Side-chain choices in a minibinder against a GIY-YIG domain

A phenylalanine on an exposed strand marks this site on a GIY-YIG domain-containing protein from the Parcubacteria group. The 83-residue starting binder pairs its fourth strand with that strand and lays its first helix alongside.

Target sequence: MNPTHNYRRYFVYVLRSNKNDSLYIGCTSDLQKRLEEHNNKQNASTARYAPWEIIYFEGFISKEDAFEREQSLKLHAQGLRRLKERLHNTLKR

Starting binder: MRTFTITYDANKREWTLQEIGAKEPKSLRVKGEVFKFVLGLFDFLGLKSITFALDDDMVITDATAIHLDGEPLRFITHKIPAQ

Predicted structure:
């Protein structure tokens, strides 16, 4: 019996550049806003290769789980490689 | 293991979730952006986590989730293309 709690959700996401097919991994509590920021060139790391599209995301109720997952994907070569294998149809356009 | 269908109808711009084999099926219907649908799923299903892959039209092509009690949920995805 808890119909109206506004708990924040946390997302680890992967963008693909429409300019050069490069990938960017990020974490946010608001995916729509963050994608708009990337595509309006408001992030120095991603502005050069805008526009971007989200091809994958994971959502969590725990900020700590999302942060740990983001670090796993960014810092562990096997994590990103395994994700690319799961996304092989998405990535082979 | 509980299994659901996720359907996107491009003509209606509407997401639908239905449980397969439920005795009294409840459904979630959300018009608009995939992100709004995903937030609805968290509350409707009681999710701890969810994972999505998207196609070029921002339509879910692969989905998994874990319920708050730790049980995995399975999804079958369907896309009704625009006419």
């Amino acid at each position: 019996m808890n119909p109206t709690h506004n708990y924040r959700r946390y997302f680890v996401y992967v963008l693909r550049s429409n300019k050069n097919d490069s990938l960017y991994i990020g974490c946010t509590s608001d995916l729509q806003k963050r994608l708009e920021e990337h595509n309006n060139k408001q992030n120095a790391s991603t502005a050069r290769y805008a526009p971007w599209e989200i091809i994958y995301f994971e959502g969590f109720i725990s900020k700590e789980d999302a942060f740990e997952r983001e670090q796993s994907l960014k810092l562990h070569a096997q994590g990103l490689r395994r994700l690319k294998e799961r996304l092989h149809n998405t990535l082979k356009r | 293991m509980r299994t659901f269908t996720i359907t996107y109808d491009a003509n209606k711009r509407e997401w639908t979730l239905q449980e397969i084999g439920a005795k009294e099926p409840k459904s979630l219907r959300v018009k608009g952006e995939v992100f709004k649908f995903v937030l609805g799923l968290f509350d409707f299903l009681g999710l701890k986590s969810i994972t999505f892959a998207l196609d070029d039209d921002m339509v879910i092509t692969d989905a998994t989730a874990i319920h708050l009690d730790g049980e995995p949920l399975r999804f079958i995805t369907h896309k009704i293309p625009a006419q």

All structures and binding changes here are computed, not measured. Each step modifies the template, meaning the best design so far, and substitutions always refer to the binder.

Step 1. The D56->K variant shows sharply reduced predicted binding. In the template, this loop aspartate forms a salt bridge with target R16 and lies near target E53. Lysine may be repelled by the arginine in this background, but the variant cannot be placed reliably enough to check.

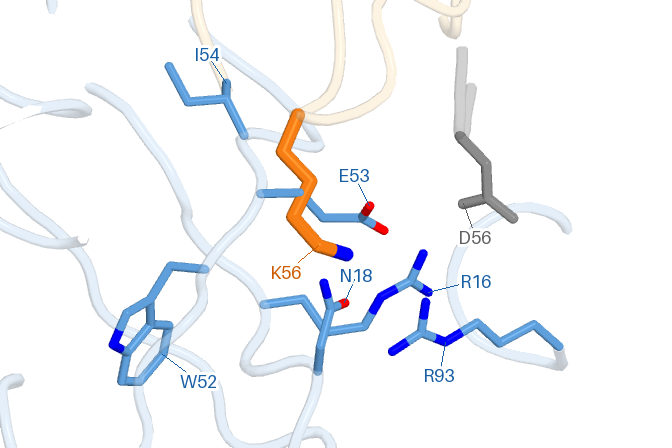
D56->K overlaid on the template pose, with the old side chain gray, the new one orange, and target residues including R16, E53 and R93 blue. Here and below, any dashes link polar atoms that lie close in one sampled model; only those that persist from model to model count as bonds in the text.

Step 2. When introduced into this binder, D56->R is predicted to impair binding severely. Again a positive residue replaces the partner of target R16, and no dependable complex emerges. Charge reversal seems poorly tolerated in this template, which keeps D56.

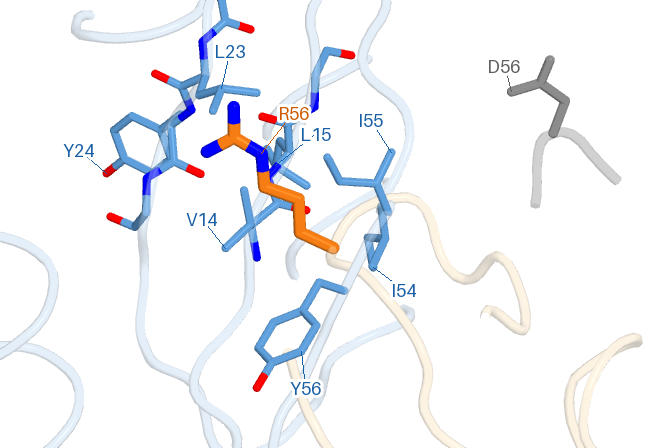
D56->R overlaid on the template pose, near target R16, I54 and I55.

Step 3. F35->N/F42->H/F52->K likely disfavors complex formation by a wide margin. On the helix, F35 contacts target L31, Q32 and I54, while F42 covers target R9 and G59 through I61. On the strand, F52 meets target F57. Making all three polar probably removes much of the hydrophobic interface, though the resulting geometry is uncertain and no single substitution can be blamed.

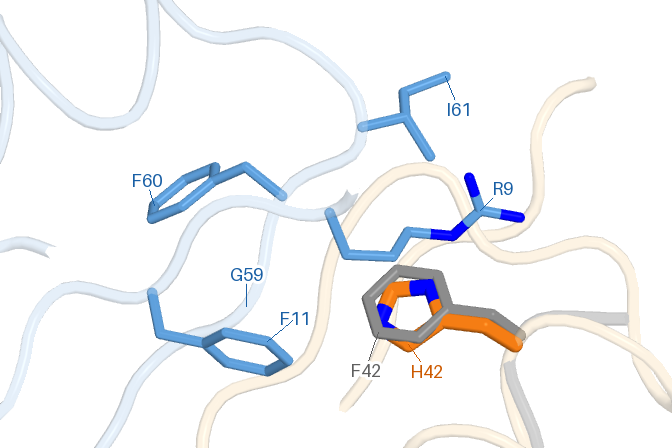
F42->H overlaid on the template pose, near target R9, F60 and I61.

Step 4. The predicted effect of T51->S on binding, judged against the template, is an improvement. Serine keeps this strand position's contacts with target Y56 and E58 and adds a hydrogen bond to target R86. Losing the methyl group may free the hydroxyl to turn toward the arginine. This variant becomes the template.

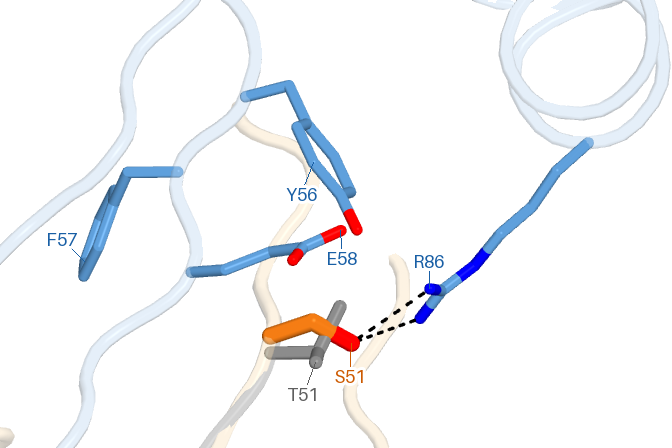
T51->S beside target Y56, E58 and R86.

Step 5. When F35->S/L47->M/S49->V is introduced into the template, predicted binding declines steeply. Beforehand, F35 rests against target L31, Q32, I54 and F57, L47 grazes target I61, and S49 lies on target F60. The variant has no trustworthy binding mode. Loss of the aromatic ring is a plausible cause, but it is not tested alone.

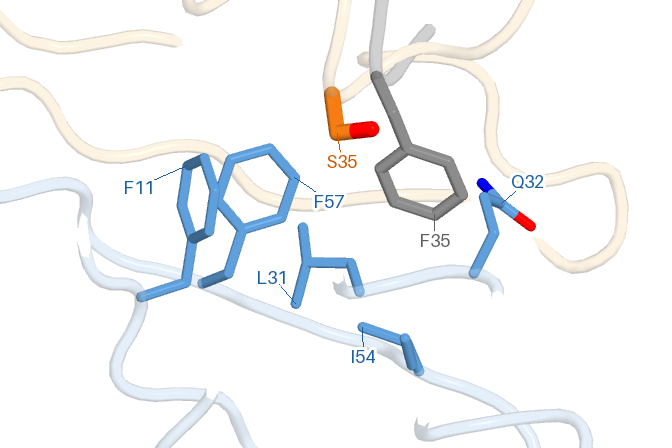
F35->S among target L31, Q32, I54 and F57.

Step 6. The L47->M variant shows reduced computed binding. Either loop side chain only brushes target I61, and binder V38 even gains a contact with target F11. The contacts do not explain the decline, and leucine stays.

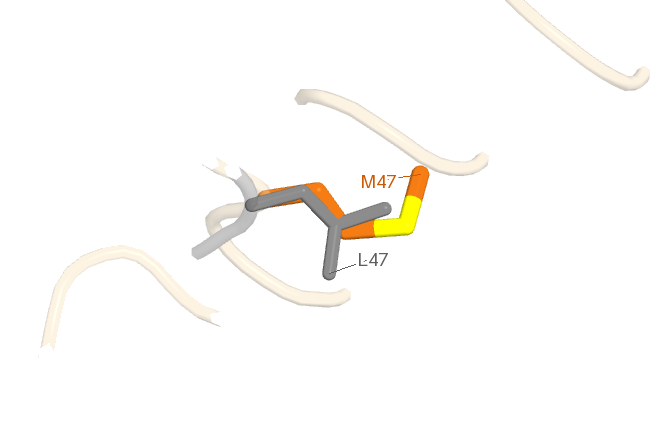
L47->M, with no target residue close enough to draw.

Step 7. In this binder, E33->D/L47->Q/D56->T is expected to impair binding greatly. The shorter D33 loses the hydrogen bond to target Q32, T56 gives up salt bridges to target R16 and R93, and Q47 remains peripheral. Binder F42, I50 and M58 also lose packing, although I66 gains some. The lost polar links may contribute, but their effects cannot be separated.

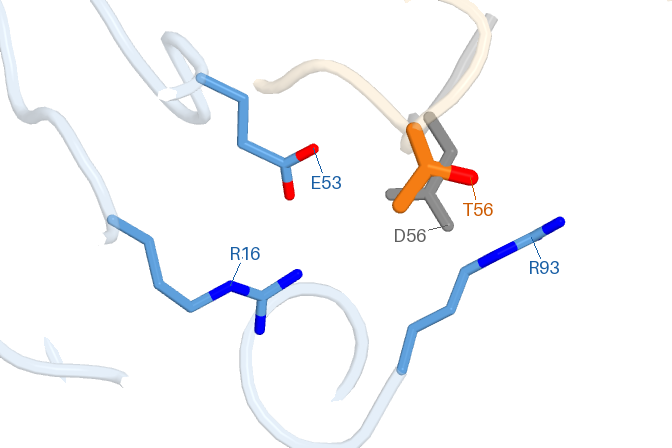
D56->T near target R16, E53 and R93.

Step 8. A63->T likely disfavors complex formation strongly. This fifth-strand position hardly reaches target R86 with either residue. Elsewhere, binder I50 loses packing against target G59, and binder M58 against target I54, so the branched side chain may act indirectly by shifting the binder's sheet.

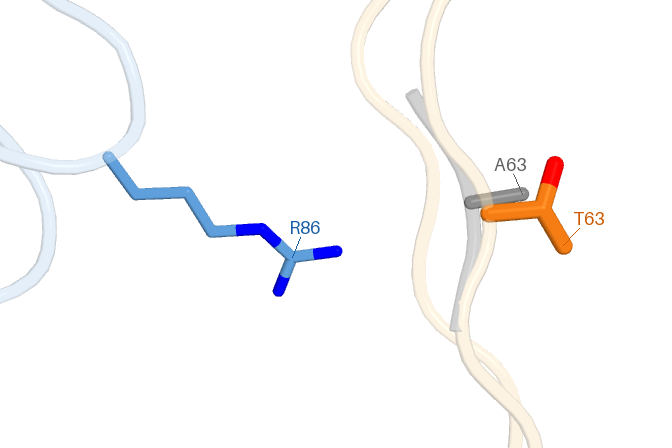
A63->T near target R86.

Step 9. Judged against the template, the modelled effect of E33->N/L39->D/D56->E is a large improvement. N33 preserves the hydrogen bond to target Q32. On the helix, D39 trades leucine's packing against target R9 and F11 for a salt bridge with that arginine. E56 keeps the bridge to target R93, drops the one to target R16, and no longer crowds the like charge of target E53. Better charge matching is a reasonable reading, with the credit belonging to the set. All three carry forward.

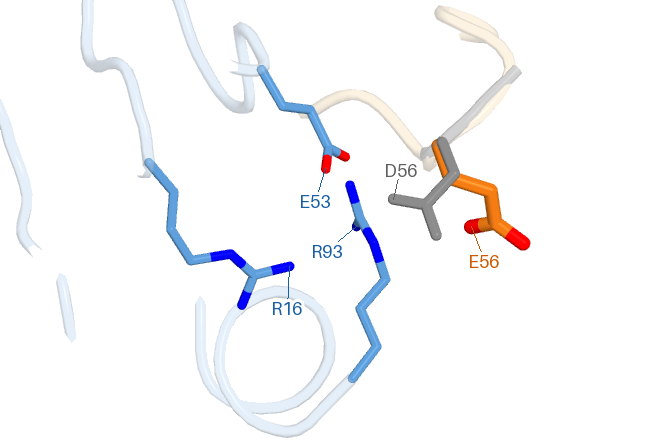
D56->E near target R16, E53 and R93.

Step 10. When T64->W enters the template, predicted binding declines. Threonine on the fifth strand scarcely contacts target R86, whereas tryptophan lies against target Y56 and R86. Binder S51 gains a hydrogen bond to that tyrosine, but binder I50 and S51 lose packing along target F57, E58 and G59. The bulky ring may disturb the neighboring strand's fit.

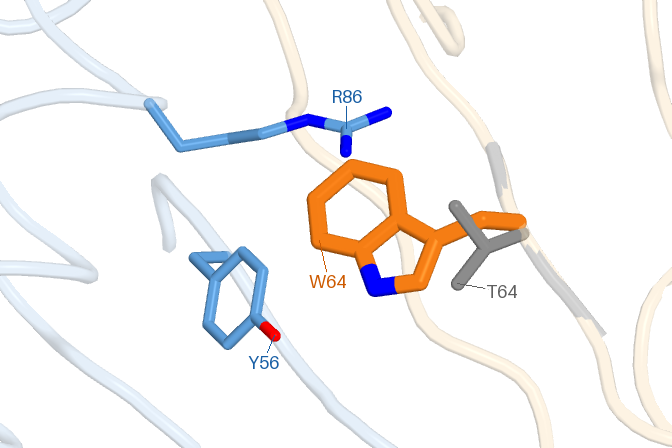
T64->W beside target Y56 and R86.

Step 11. The F35->L/F42->E/D55->Y variant shows much weaker predicted binding. It replaces the helix rings that cover target L31 and Q32 and target R9, G59 and I61, along with a loop aspartate at the rim. No reliable arrangement is found, so lost aromatic packing is only a suspected cause.

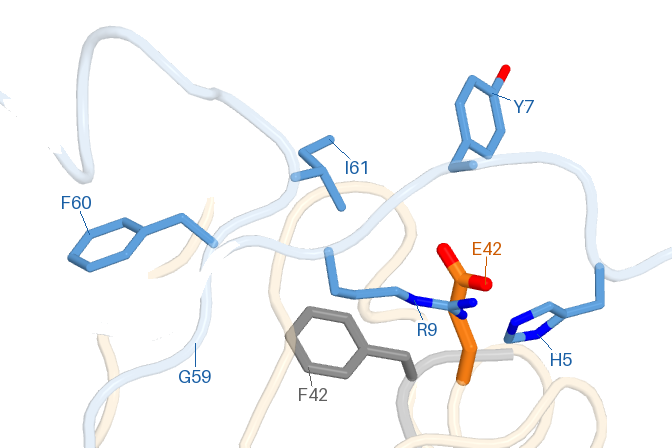
F42->E overlaid on the template pose, near target R9, G59 and I61.

Step 12. Introduced into this binder, H67->D has essentially no effect on computed binding. Neither residue at this fifth-strand position makes a lasting target contact, which probably explains the tolerance. The template keeps histidine.

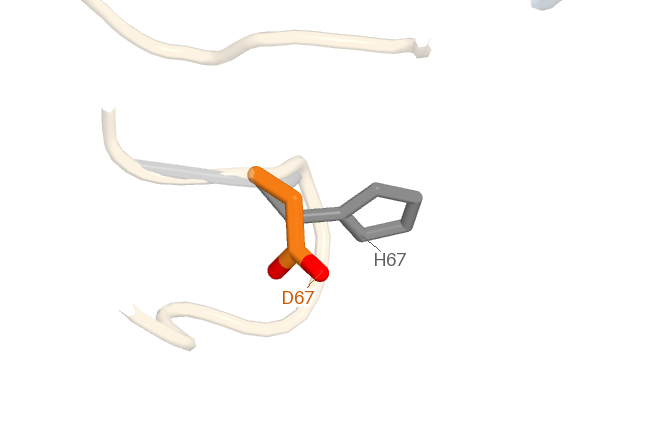
H67->D, with no target residue within drawing range.

Step 13. L54->Y likely disfavors complex formation heavily. Leucine on the pairing strand nestles against target I54, I55 and F57, with backbone hydrogen bonds to target I55 and R93. Tyrosine still contacts target I54 and F57 and bonds to the former's backbone, but both original hydrogen bonds disappear. It appears too large to preserve the local strand pairing.

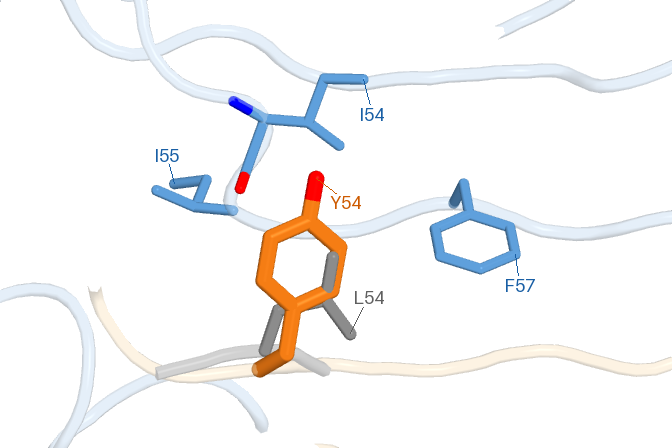
L54->Y against target I54, I55 and F57.

Step 14. The predicted effect of F42->W, relative to the template, is neutral. Tryptophan retains the helix contacts with target R9, G59 and I61 and extends to target F11 and F60. The patch seems to accept either aromatic without rewarding the extra coverage, and F42 stays.

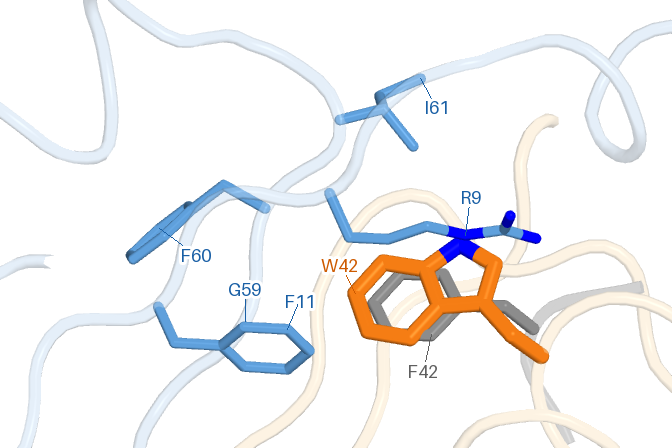
F42->W among target R9, F11, G59, F60 and I61.

Step 15. When E56->K is introduced into the template, predicted binding holds steady. The salt bridge to target R93 goes, and lysine only skims target E53 and R93. Set beside step 1, this suggests that the need for an acid depends on background, perhaps because the binder now has another anchor in D39. E56 is retained.

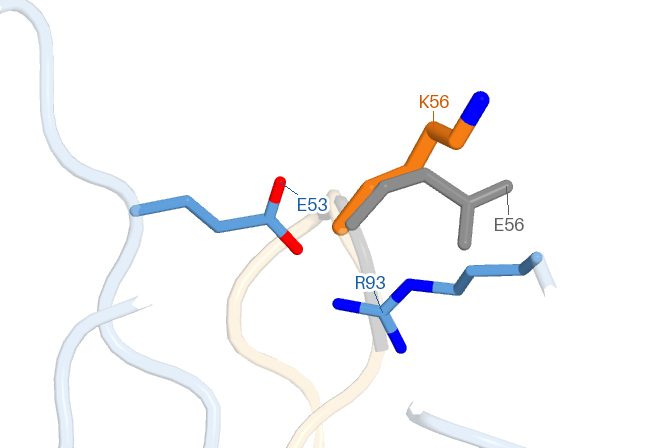
E56->K near target E53 and R93.

Step 16. The I50->A variant shows improved predicted binding. Alanine gives up packing against target F57 and G59 but keeps the backbone hydrogen bond to that glycine. Binder F35 gains contacts with target I54 and F57, while binder V38 leaves target F11. A smaller strand residue may let the helix settle more favorably. This becomes the template.

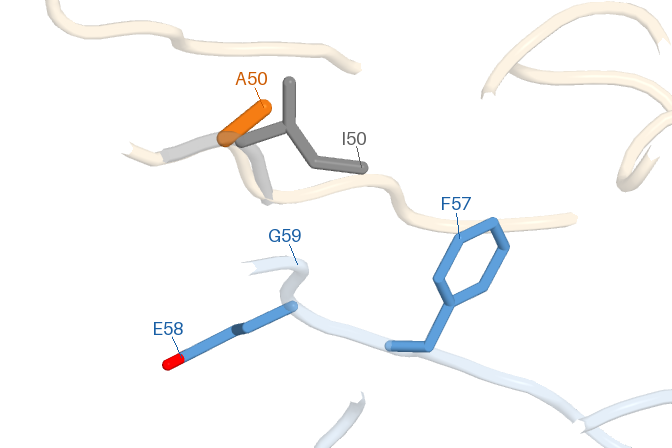
I50->A beside target F57, E58 and G59.

Step 17. In this binder, D43->E/L47->I/L68->R is predicted to have no appreciable effect on binding. E43 loses the helix's salt bridge from this position to target R9, I47 remains at the fringe of target I61, and loop residue 68 moves from target P3 to target Y7 and I61. Gains and losses may cancel, or each may be small. None is kept.

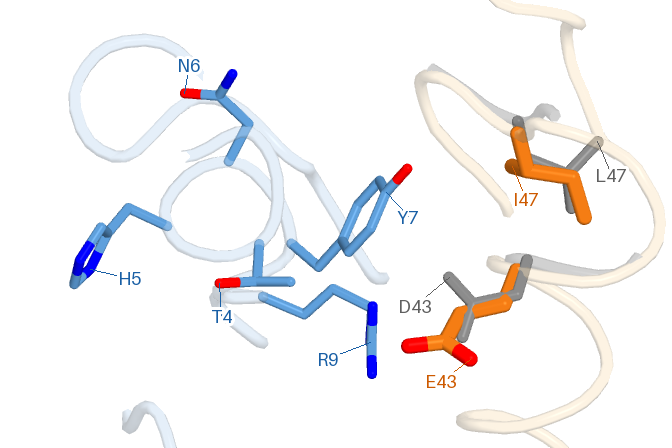
D43->E and L47->I near target H5, Y7 and R9.

Step 18. S51->Y likely disfavors complex formation. Tyrosine still lies against target Y56 and E58 but lacks the hydrogen bond to target R86. Threonine lacks it too, which supports that bond as the source of serine's advantage.

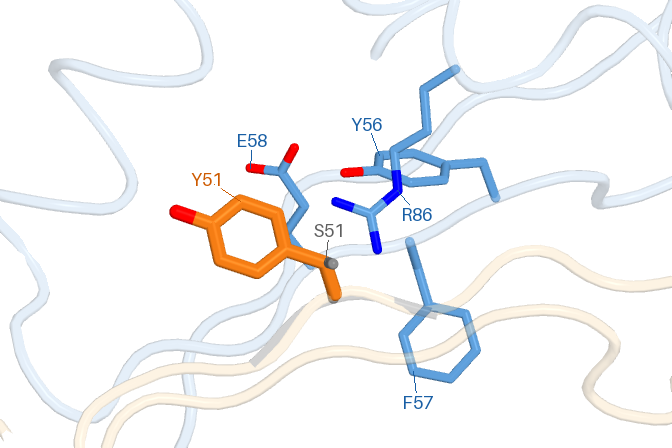
S51->Y beside target Y56, E58 and R86.

The best design overall is the template from step 16. It carries E33->N/L39->D/I50->A/T51->S/D56->E and is predicted to bind far better than the start.

Final binder: MRTFTITYDANKREWTLQEIGAKEPKSLRVKGNVFKFVDGLFDFLGLKSASFALDEDMVITDATAIHLDGEPLRFITHKIPAQ

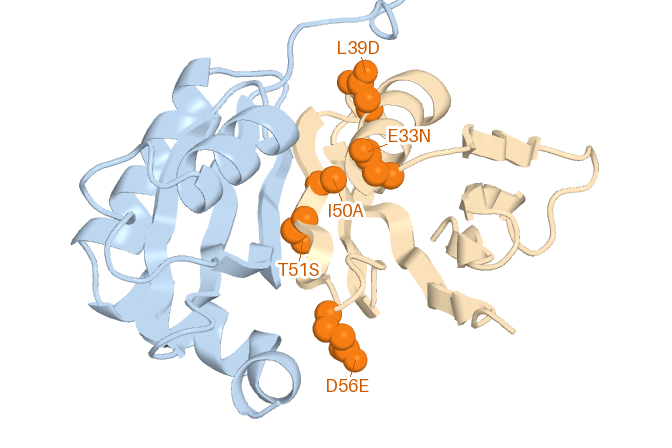
The final complex, with the target pale blue, the binder pale orange, and side chains that differ from the start as orange spheres.

The predictions favor a binder that pairs its backbone at positions 48, 50, 52 and 54 with target I61, G59, F57 and I55. Along that strand they prefer a small alanine at 50, a serine at 51 that reaches target R86, and leucine over tyrosine at 54. Binder F35, V38 and F52 enclose target F57, and position 42 accepts phenylalanine or tryptophan.

Around this core, the favored design sets acids against the target's arginines: binder D39 and D43 with R9, binder D62 with R86, and binder E56 with R93, although the last bridge appears dispensable in the later background. Binder N33 adds a hydrogen bond to target Q32. The predictions argue against combinations that strip the aromatic core, against threonine at 63, tryptophan at 64 or methionine at 47, and against assuming that a charge reversal at 56 tolerated in one template will suit another.